# Minibinder mutations against a Comamonas DUF4224 domain

The target was a DUF4224 domain-containing protein from Comamonas.

Target sequence: MTGFLTKEERRELTGYRNQSPQIAWLKSKGLPFQIDEDRLIVMRSHVQQWIEGKPLVKSKGVNFSAVK

Starting minibinder: DDPDPPASSFMNADDERQAEAIRILLLFARILLQDIEDKGAPDDLINRARDILRAIRRLKKAAEKGGDSPSIRRSIRRIRRALIDLIRAKRAQ

Predicted complex (target, then binder):
């Protein structure tokens, strides 16, 4: 799956309408995100990997860990 | 139309996690179904995605009615597994 979540999809995912609590929610779940010129960017592929229980890649080297 | 109960009695930690999980499963199932339909997947995959969506909607209703928490948690796990199997089947196409 390609692309970024839409604004409505980010609201549906996080349960929040405003960006600041959405970011807090993403941090609390360990989901990767980026801020590009004040826009919140969340990749659909990362949401899929998170649902599958796969470890998410960090910008620092990869540590193998299991996520149930 | 009932008054709002105290936060601890209305939504405990397990209920909040279950409601969150159901919201996430619903979103992902919709995204997956849209992708499958857009790419012209076989009817089998489309019907499986639609069945999963129907199951999530039933689960959402059960959770809103204060359904049995272990039963809801088991259903969340089953639906998550069905979504994973569907993703694998889609990749095998």
């Amino acid at each position: 799956m390609t692309g970024f979540l839409t604004k409505e999809e980010r609201r549906e995912l996080t349960g929040y309408r405003n960006q600041s609590p959405q970011i807090a929610w993403l941090k609390s779940k360990g989901l990767p995100f980026q801020i590009d010129e004040d826009r919140l960017i969340v990749m659909r592929s990362h949401v899929q990997q998170w649902i599958e229980g796969k470890p998410l890649v960090k910008s620092k080297g990869v540590n193998f860990s299991a996520v149930k | 139309d009932d008054p709002d109960p105290p936060a601890s009695s209305f939504m405990n930690a397990d209920d909040e996690r279950q409601a969150e999980a159901i919201r996430i499963l619903l979103l992902f199932a919709r995204i997956l179904l849209q992708d499958i339909e857009d790419k012209g997947a076989p009817d089998d995959l489309i019907n499986r995605a639609r069945d999963i969506l129907r199951a999530i909607r039933r689960l959402k209703k059960a959770a809103e009615k204060g359904g049995d928490s272990p039963s809801i948690r088991r259903s969340i796990r089953r639906i998550r597994r069905a979504l994973i199997d569907l993703i694998r089947a889609k990749r095998a196409q």

All structures and effects described here were predicted, and none rests on a binding measurement.

## 1. P70G

P70G, in binder helix 3, was predicted to leave the stability of the complex about the same. Glycine allows far more backbone freedom than proline, but neither the starting design nor the variant could be placed reliably on the target. The starting sequence remained the working design.

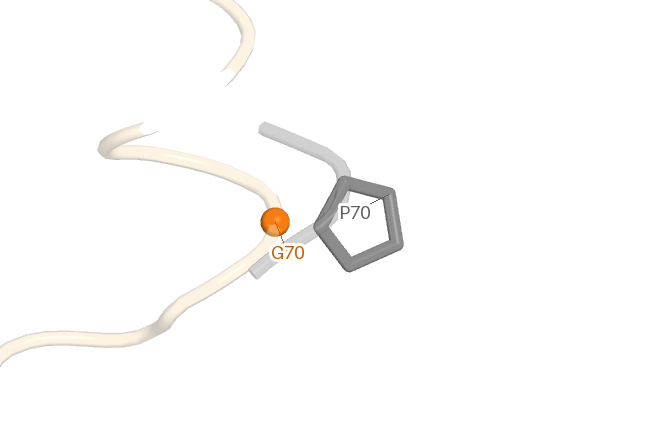
Binder mutation P70G, with no target residue near enough to draw; close-ups show the old side chain in gray, the new one in orange and target residues in blue. Dashes in these pictures mark polar contacts in a single prediction; the description keeps to bonds found in a majority of the models.

## 2. N47R

No appreciable change in stability was predicted for N47R, in binder helix 2. Arginine added length and positive charge, yet the binder still lacked a well-defined position on the target. The mutation was not kept.

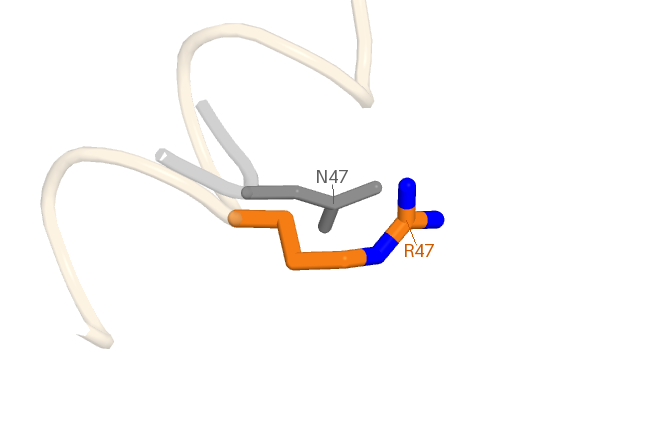
Binder mutation N47R, with no target residue within drawing range.

## 3. L32R

Replacing L32 of binder helix 1 with arginine had a neutral predicted effect on the complex. Docking was as uncertain with the positive side chain as with the hydrophobic one, and the working design kept leucine.

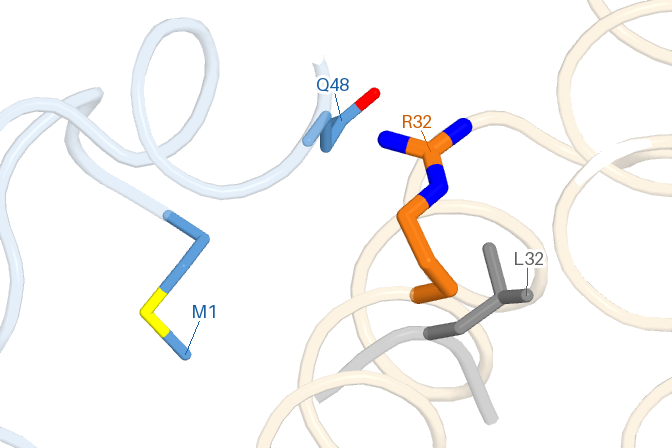
Binder mutation L32R beside target M1 and Q48.

## 4. I84L

With I84L, in binder helix 3, the complex was predicted to be about as stable as before. The swap moved a branch point while preserving size and hydrophobicity. Neither version gave a dependable binding mode, and isoleucine stayed.

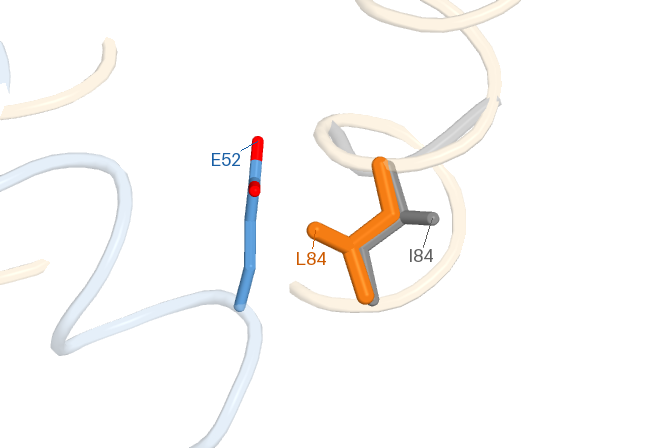
Binder mutation I84L near target E52, with the old binder laid onto the new pose.

## 5. E20L

E20L, in binder helix 1, was predicted to destabilize the complex and was rejected. Leucine removed a negative charge and the ability to accept side-chain hydrogen bonds. With both binding modes uncertain, the loss could not be traced to a particular contact.

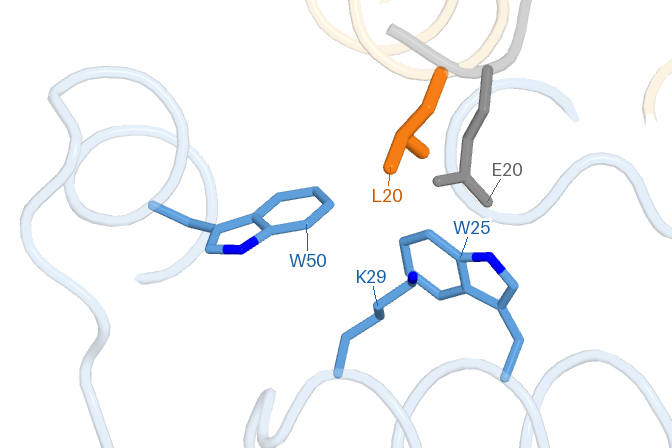
Binder mutation E20L with target W25, K29 and W50.

## 6. I24W

A less stable complex was predicted for I24W, also in binder helix 1. Tryptophan is much bulkier than isoleucine and may have been hard to accommodate, although no trustworthy interface was available to show this. The variant was dropped.

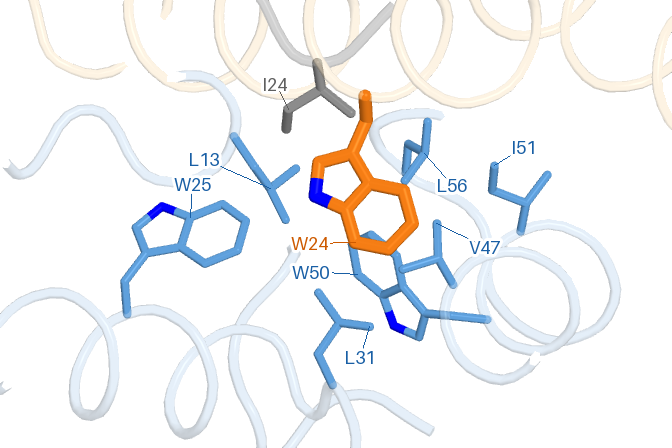
Binder mutation I24W among target residues including L13, W25, W50 and I51.

## 7. I24Y

Tyrosine at the same binder position, I24Y, was also predicted to destabilize the complex. Docking remained unresolved, but two unfavorable aromatic replacements suggested that the site preferred a smaller, aliphatic side chain. I24 was retained.

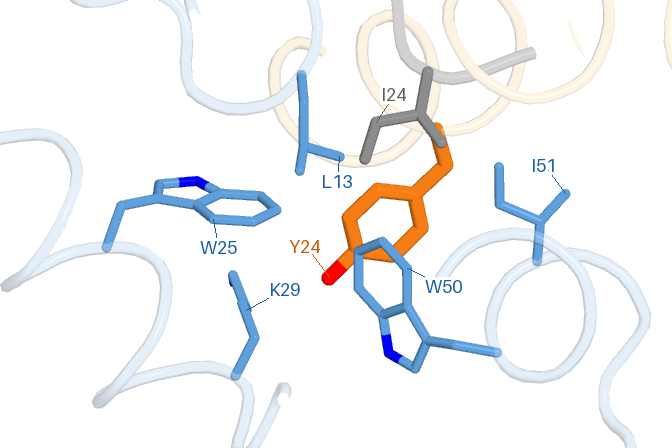
Binder mutation I24Y with target L13, W25, K29, W50 and I51.

## 8. L32E

L32E, in binder helix 1, was predicted to stabilize the complex. The binder, previously without a reliable position, now settled on the target, with E32 grazing target Q48. So light a contact did not fully explain the gain. Glutamate can accept a hydrogen bond from glutamine, and since arginine had not helped here, simply removing the leucine was probably not enough. This variant became the working design.

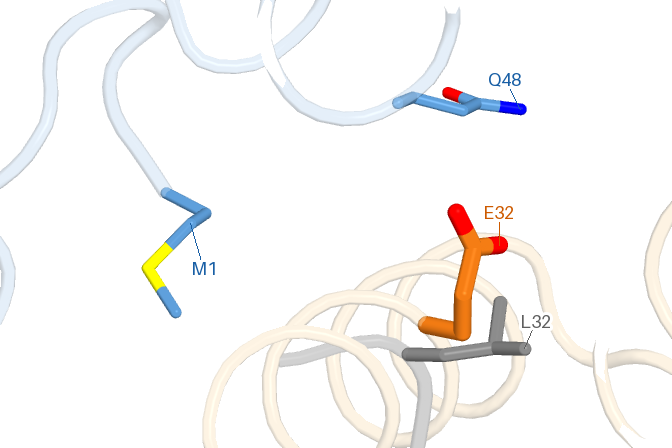
Binder mutation L32E beside target M1 and Q48.

## 9. I84M

The prediction for I84M, in binder helix 3, was a destabilized complex. Both side chains only brushed target I51, but the binder shifted: its L27 lost contact with target E12, and its E32 came close to the similarly charged target E52. Flexible methionine may have held the helix in place less well than branched isoleucine. The mutation was discarded.

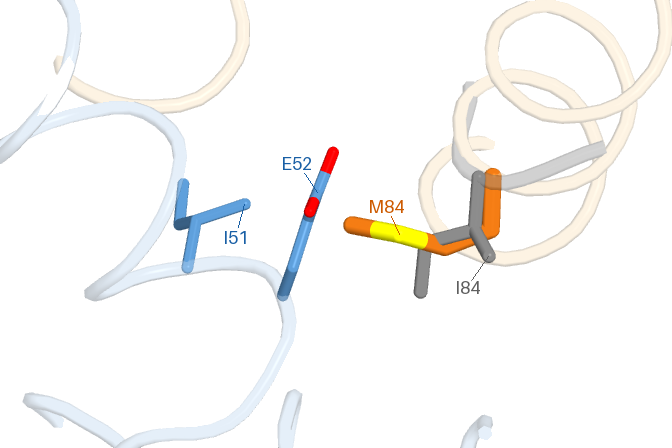
Binder mutation I84M near target I51 and E52, with the old binder laid onto the new pose.

## 10. R80K

Although it preserved the charge, R80K in binder helix 3 was predicted to destabilize the complex. Arginine had hydrogen-bonded to the backbone of target I51, whereas lysine bonded to that of target F64, and the binder moved. Binder I31 gained contact with target Q48, but binder R23 lost its bond to the target L13 backbone, binder L27 left target E12, and binder E32 approached the negative target E52. The bond to I51 may therefore have helped orient the binder. R80 stayed.

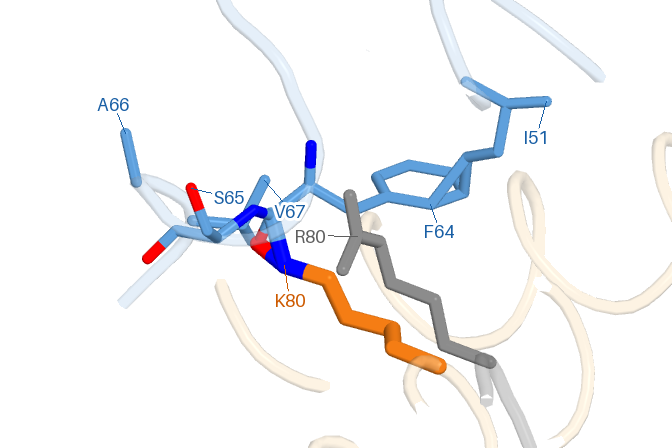
Binder mutation R80K with target I51, F64, S65, A66 and V67.

## 11. R23L

R23L, in binder helix 1, was predicted to destabilize the complex severely. Arginine had rested against target E12 and hydrogen-bonded to the backbone of target E12, L13 and T14. Backbone carbonyls at the end of a helix are good partners for its positive, hydrogen-donating group. Leucine could offer them nothing, which probably explained why the defined binding mode disappeared. It was not adopted.

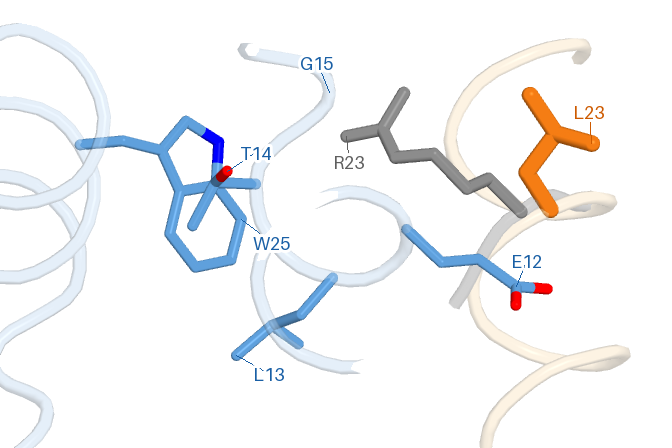
Binder mutation R23L near target E12, L13, T14, G15 and W25, with the variant laid onto the earlier design's pose.

## 12. L27E

A large loss of stability was predicted for L27E, one turn further along binder helix 1. Leucine had nestled against target E9, E12 and L13, and the variant no longer docked reliably. Glutamate would have given up hydrophobic contact while placing a negative charge beside two others. The working design was unchanged.

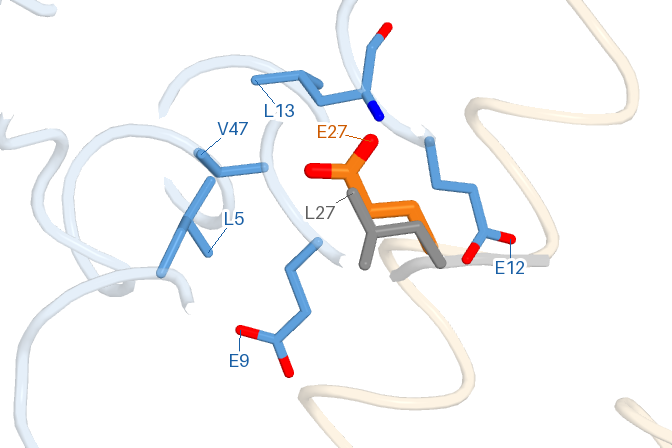
Binder mutation L27E near target L5, E9, E12, L13 and V47, with the variant laid onto the earlier design's pose.

## 13. R23Q

Binder mutation R23Q was predicted to destabilize the complex strongly. Arginine's bonds to the backbone of target E12, L13 and T14 gave way to an uncertain binding mode. Glutamine can donate hydrogen bonds, but it is shorter and uncharged, so polarity alone seemed insufficient. Arginine was kept.

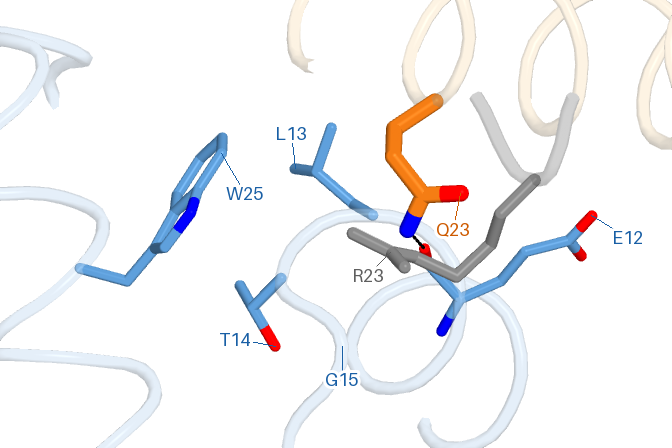
Binder mutation R23Q with target E12, L13, T14, G15 and W25.

## 14. L27K

Lysine at binder position 27, L27K, brought a steep predicted destabilization and was set aside. Its charge might have complemented target E9 and E12, yet the binder lost its settled position. With both charges unfavorable, leucine's value probably lay in nonpolar contact with target L13 and the carbon stems of the two glutamates.

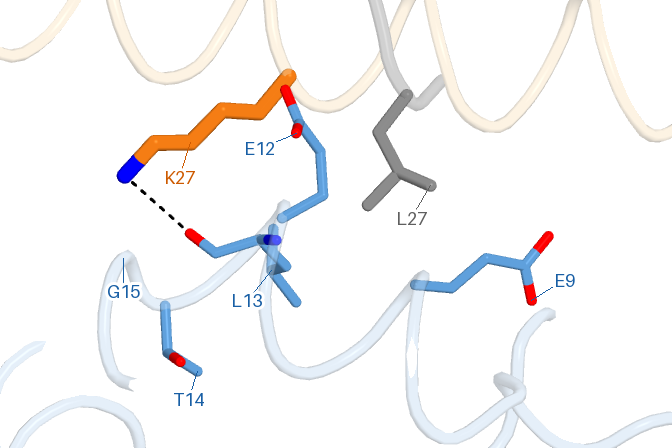
Binder mutation L27K with target E9, E12, L13, T14 and G15.

## 15. I76V

I76V, in binder helix 3, was predicted to stabilize the complex. Neither residue touched the target consistently, so the contacts did not explain the gain. Removing one carbon may have adjusted how the binder's own helices fitted together. The mutation joined L32E in the working design.

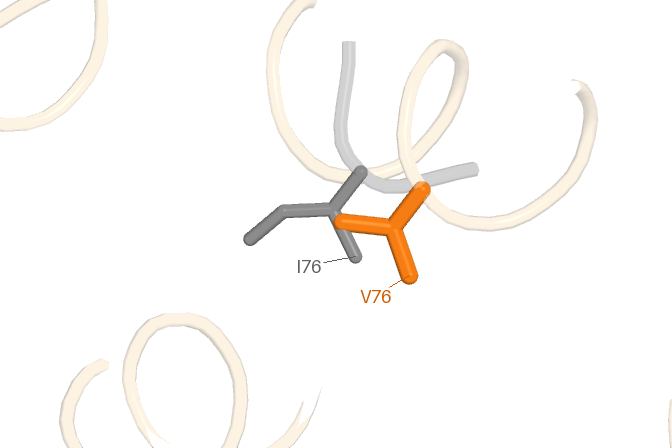
Binder mutation I76V, with no target residue close enough to draw.

## 16. I87F

A more stable complex was predicted for I87F, in binder helix 3. Isoleucine had only skimmed target E52, whereas phenylalanine lay against target Q48, I51 and E52. The broad ring apparently covered more of this target helix, outweighing the loss of nonpolar contact between binder R80 and target I51. F87 was carried forward.

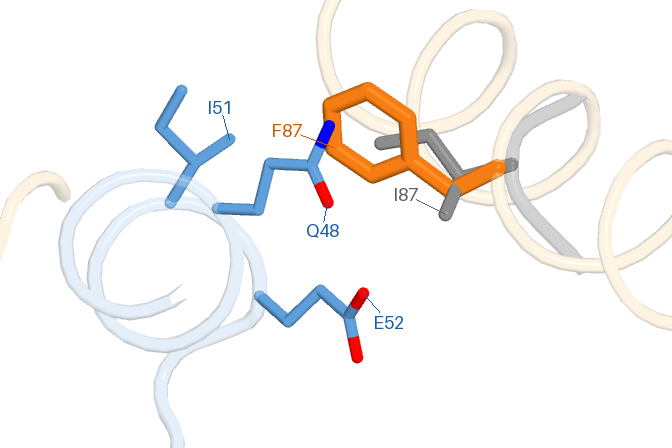
Binder mutation I87F against target Q48, I51 and E52.

## 17. R80H

R80H, in binder helix 3, left the predicted stability essentially unchanged. Arginine now bonded to the backbone of both target I51 and E52, while histidine kept only the bond to I51. Together with the lysine variant, tested on an earlier working design, this suggested that reaching I51 mattered more than positive charge. The working design retained arginine.

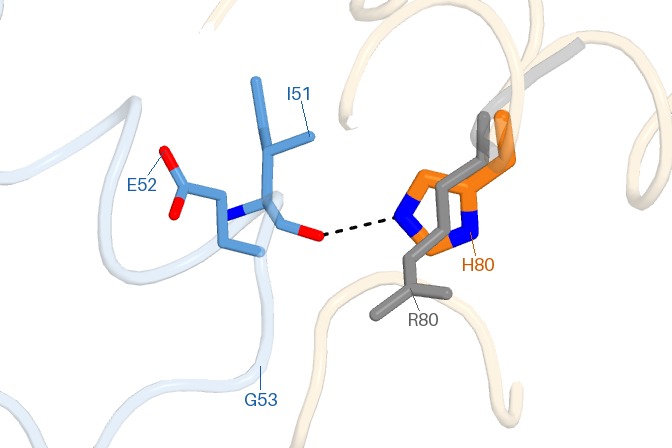
Binder mutation R80H beside target I51, E52 and G53.

## 18. R23Q

Repeated in the binder that now carried V76 and F87, R23Q was predicted to destabilize the complex, though less severely than before. Arginine's bonds to the backbone of target E12 and L13 were lost, and glutamine kept only a glancing contact with E12. The binder stayed docked this time, perhaps supported by one or both of the intervening mutations. The variant was rejected.

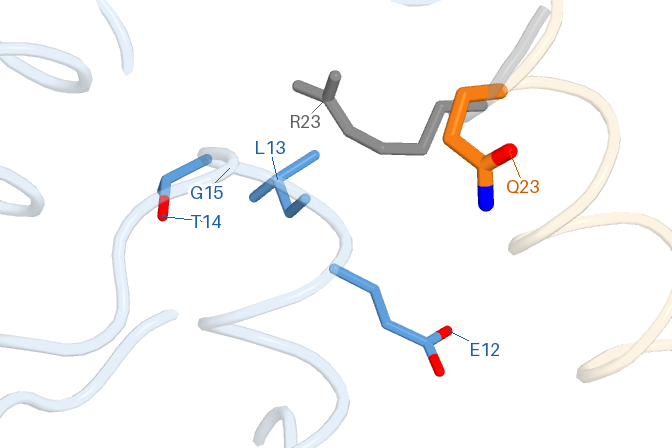
Binder mutation R23Q with target E12, L13, T14 and G15.

## 19. F87Q

F87Q, in binder helix 3, was predicted to destabilize the complex drastically. The ring's contacts with target Q48, I51 and E52 were lost along with any reliable docking. A smaller, polar side chain apparently could not replace that nonpolar surface, and F87 stayed.

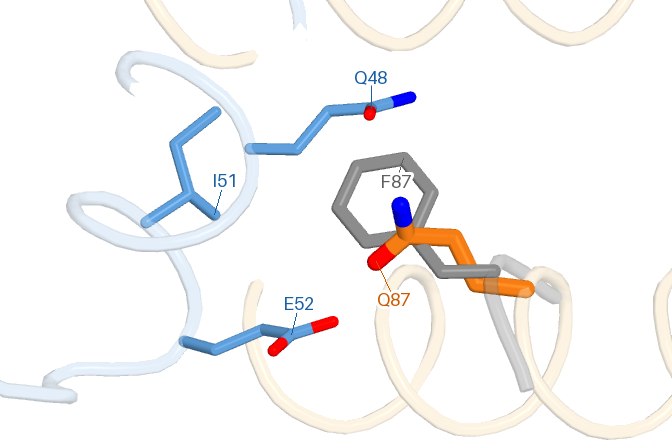
Binder mutation F87Q near target Q48, I51 and E52.

## The final design

The best design overall carried L32E, I76V and I87F. It was predicted to form a far more stable complex than the starting design, with a well-defined interface.

Final minibinder: DDPDPPASSFMNADDERQAEAIRILLLFARIELQDIEDKGAPDDLINRARDILRAIRRLKKAAEKGGDSPSIRRSVRRIRRALIDLFRAKRAQ

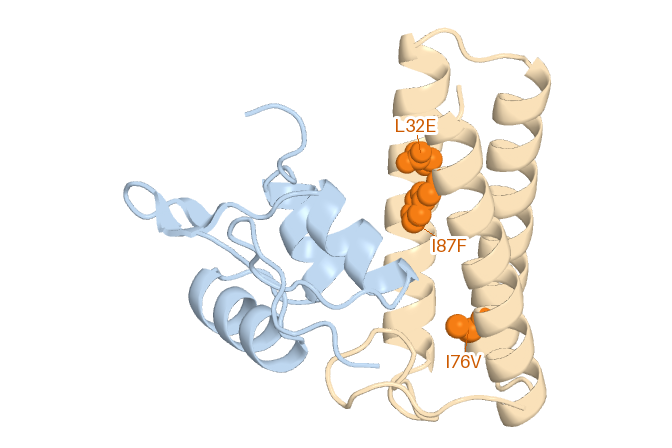
The whole final complex, with the target in pale blue, the binder in pale orange and the side chains that differ from the start as orange spheres.

## What this target wants from a binder

The predictions favored a nonpolar center supplied by binder helices 1 and 3. In the final model, binder I24 met target L13, W25, W50 and I51, and binder L27 covered target E9, E12 and L13. Both positions favored aliphatic side chains. Binder F87 and I84 lay against target I51 and E52, with position 87 favoring a large hydrophobic ring. Binder F10, F28 and I31 extended the contact surface but were never varied.

Around this center, the predictions favored hydrogen bonds to the target backbone: arginine at binder position 23 for target E12 and L13, and arginine or histidine at binder position 80 for target I51. Glutamate suited binder position 32, which ultimately hydrogen-bonded to target Q48. It also suited binder position 20, where a hydrogen bond to target W25 and a salt bridge to target K29 offered a likely reason for the cost of E20L. Binder R30 and R91 formed untested salt bridges with target E12 and E52, respectively. Away from the interface, valine was preferred to isoleucine at binder position 76.

The changes to avoid in the binder, according to the predictions, were leucine at 20, aromatic bulk at 24, lysine at 80 and methionine at 84. Most costly were replacing R23 with leucine or glutamine, putting either charge at 27, and exchanging the ring at 87 for glutamine.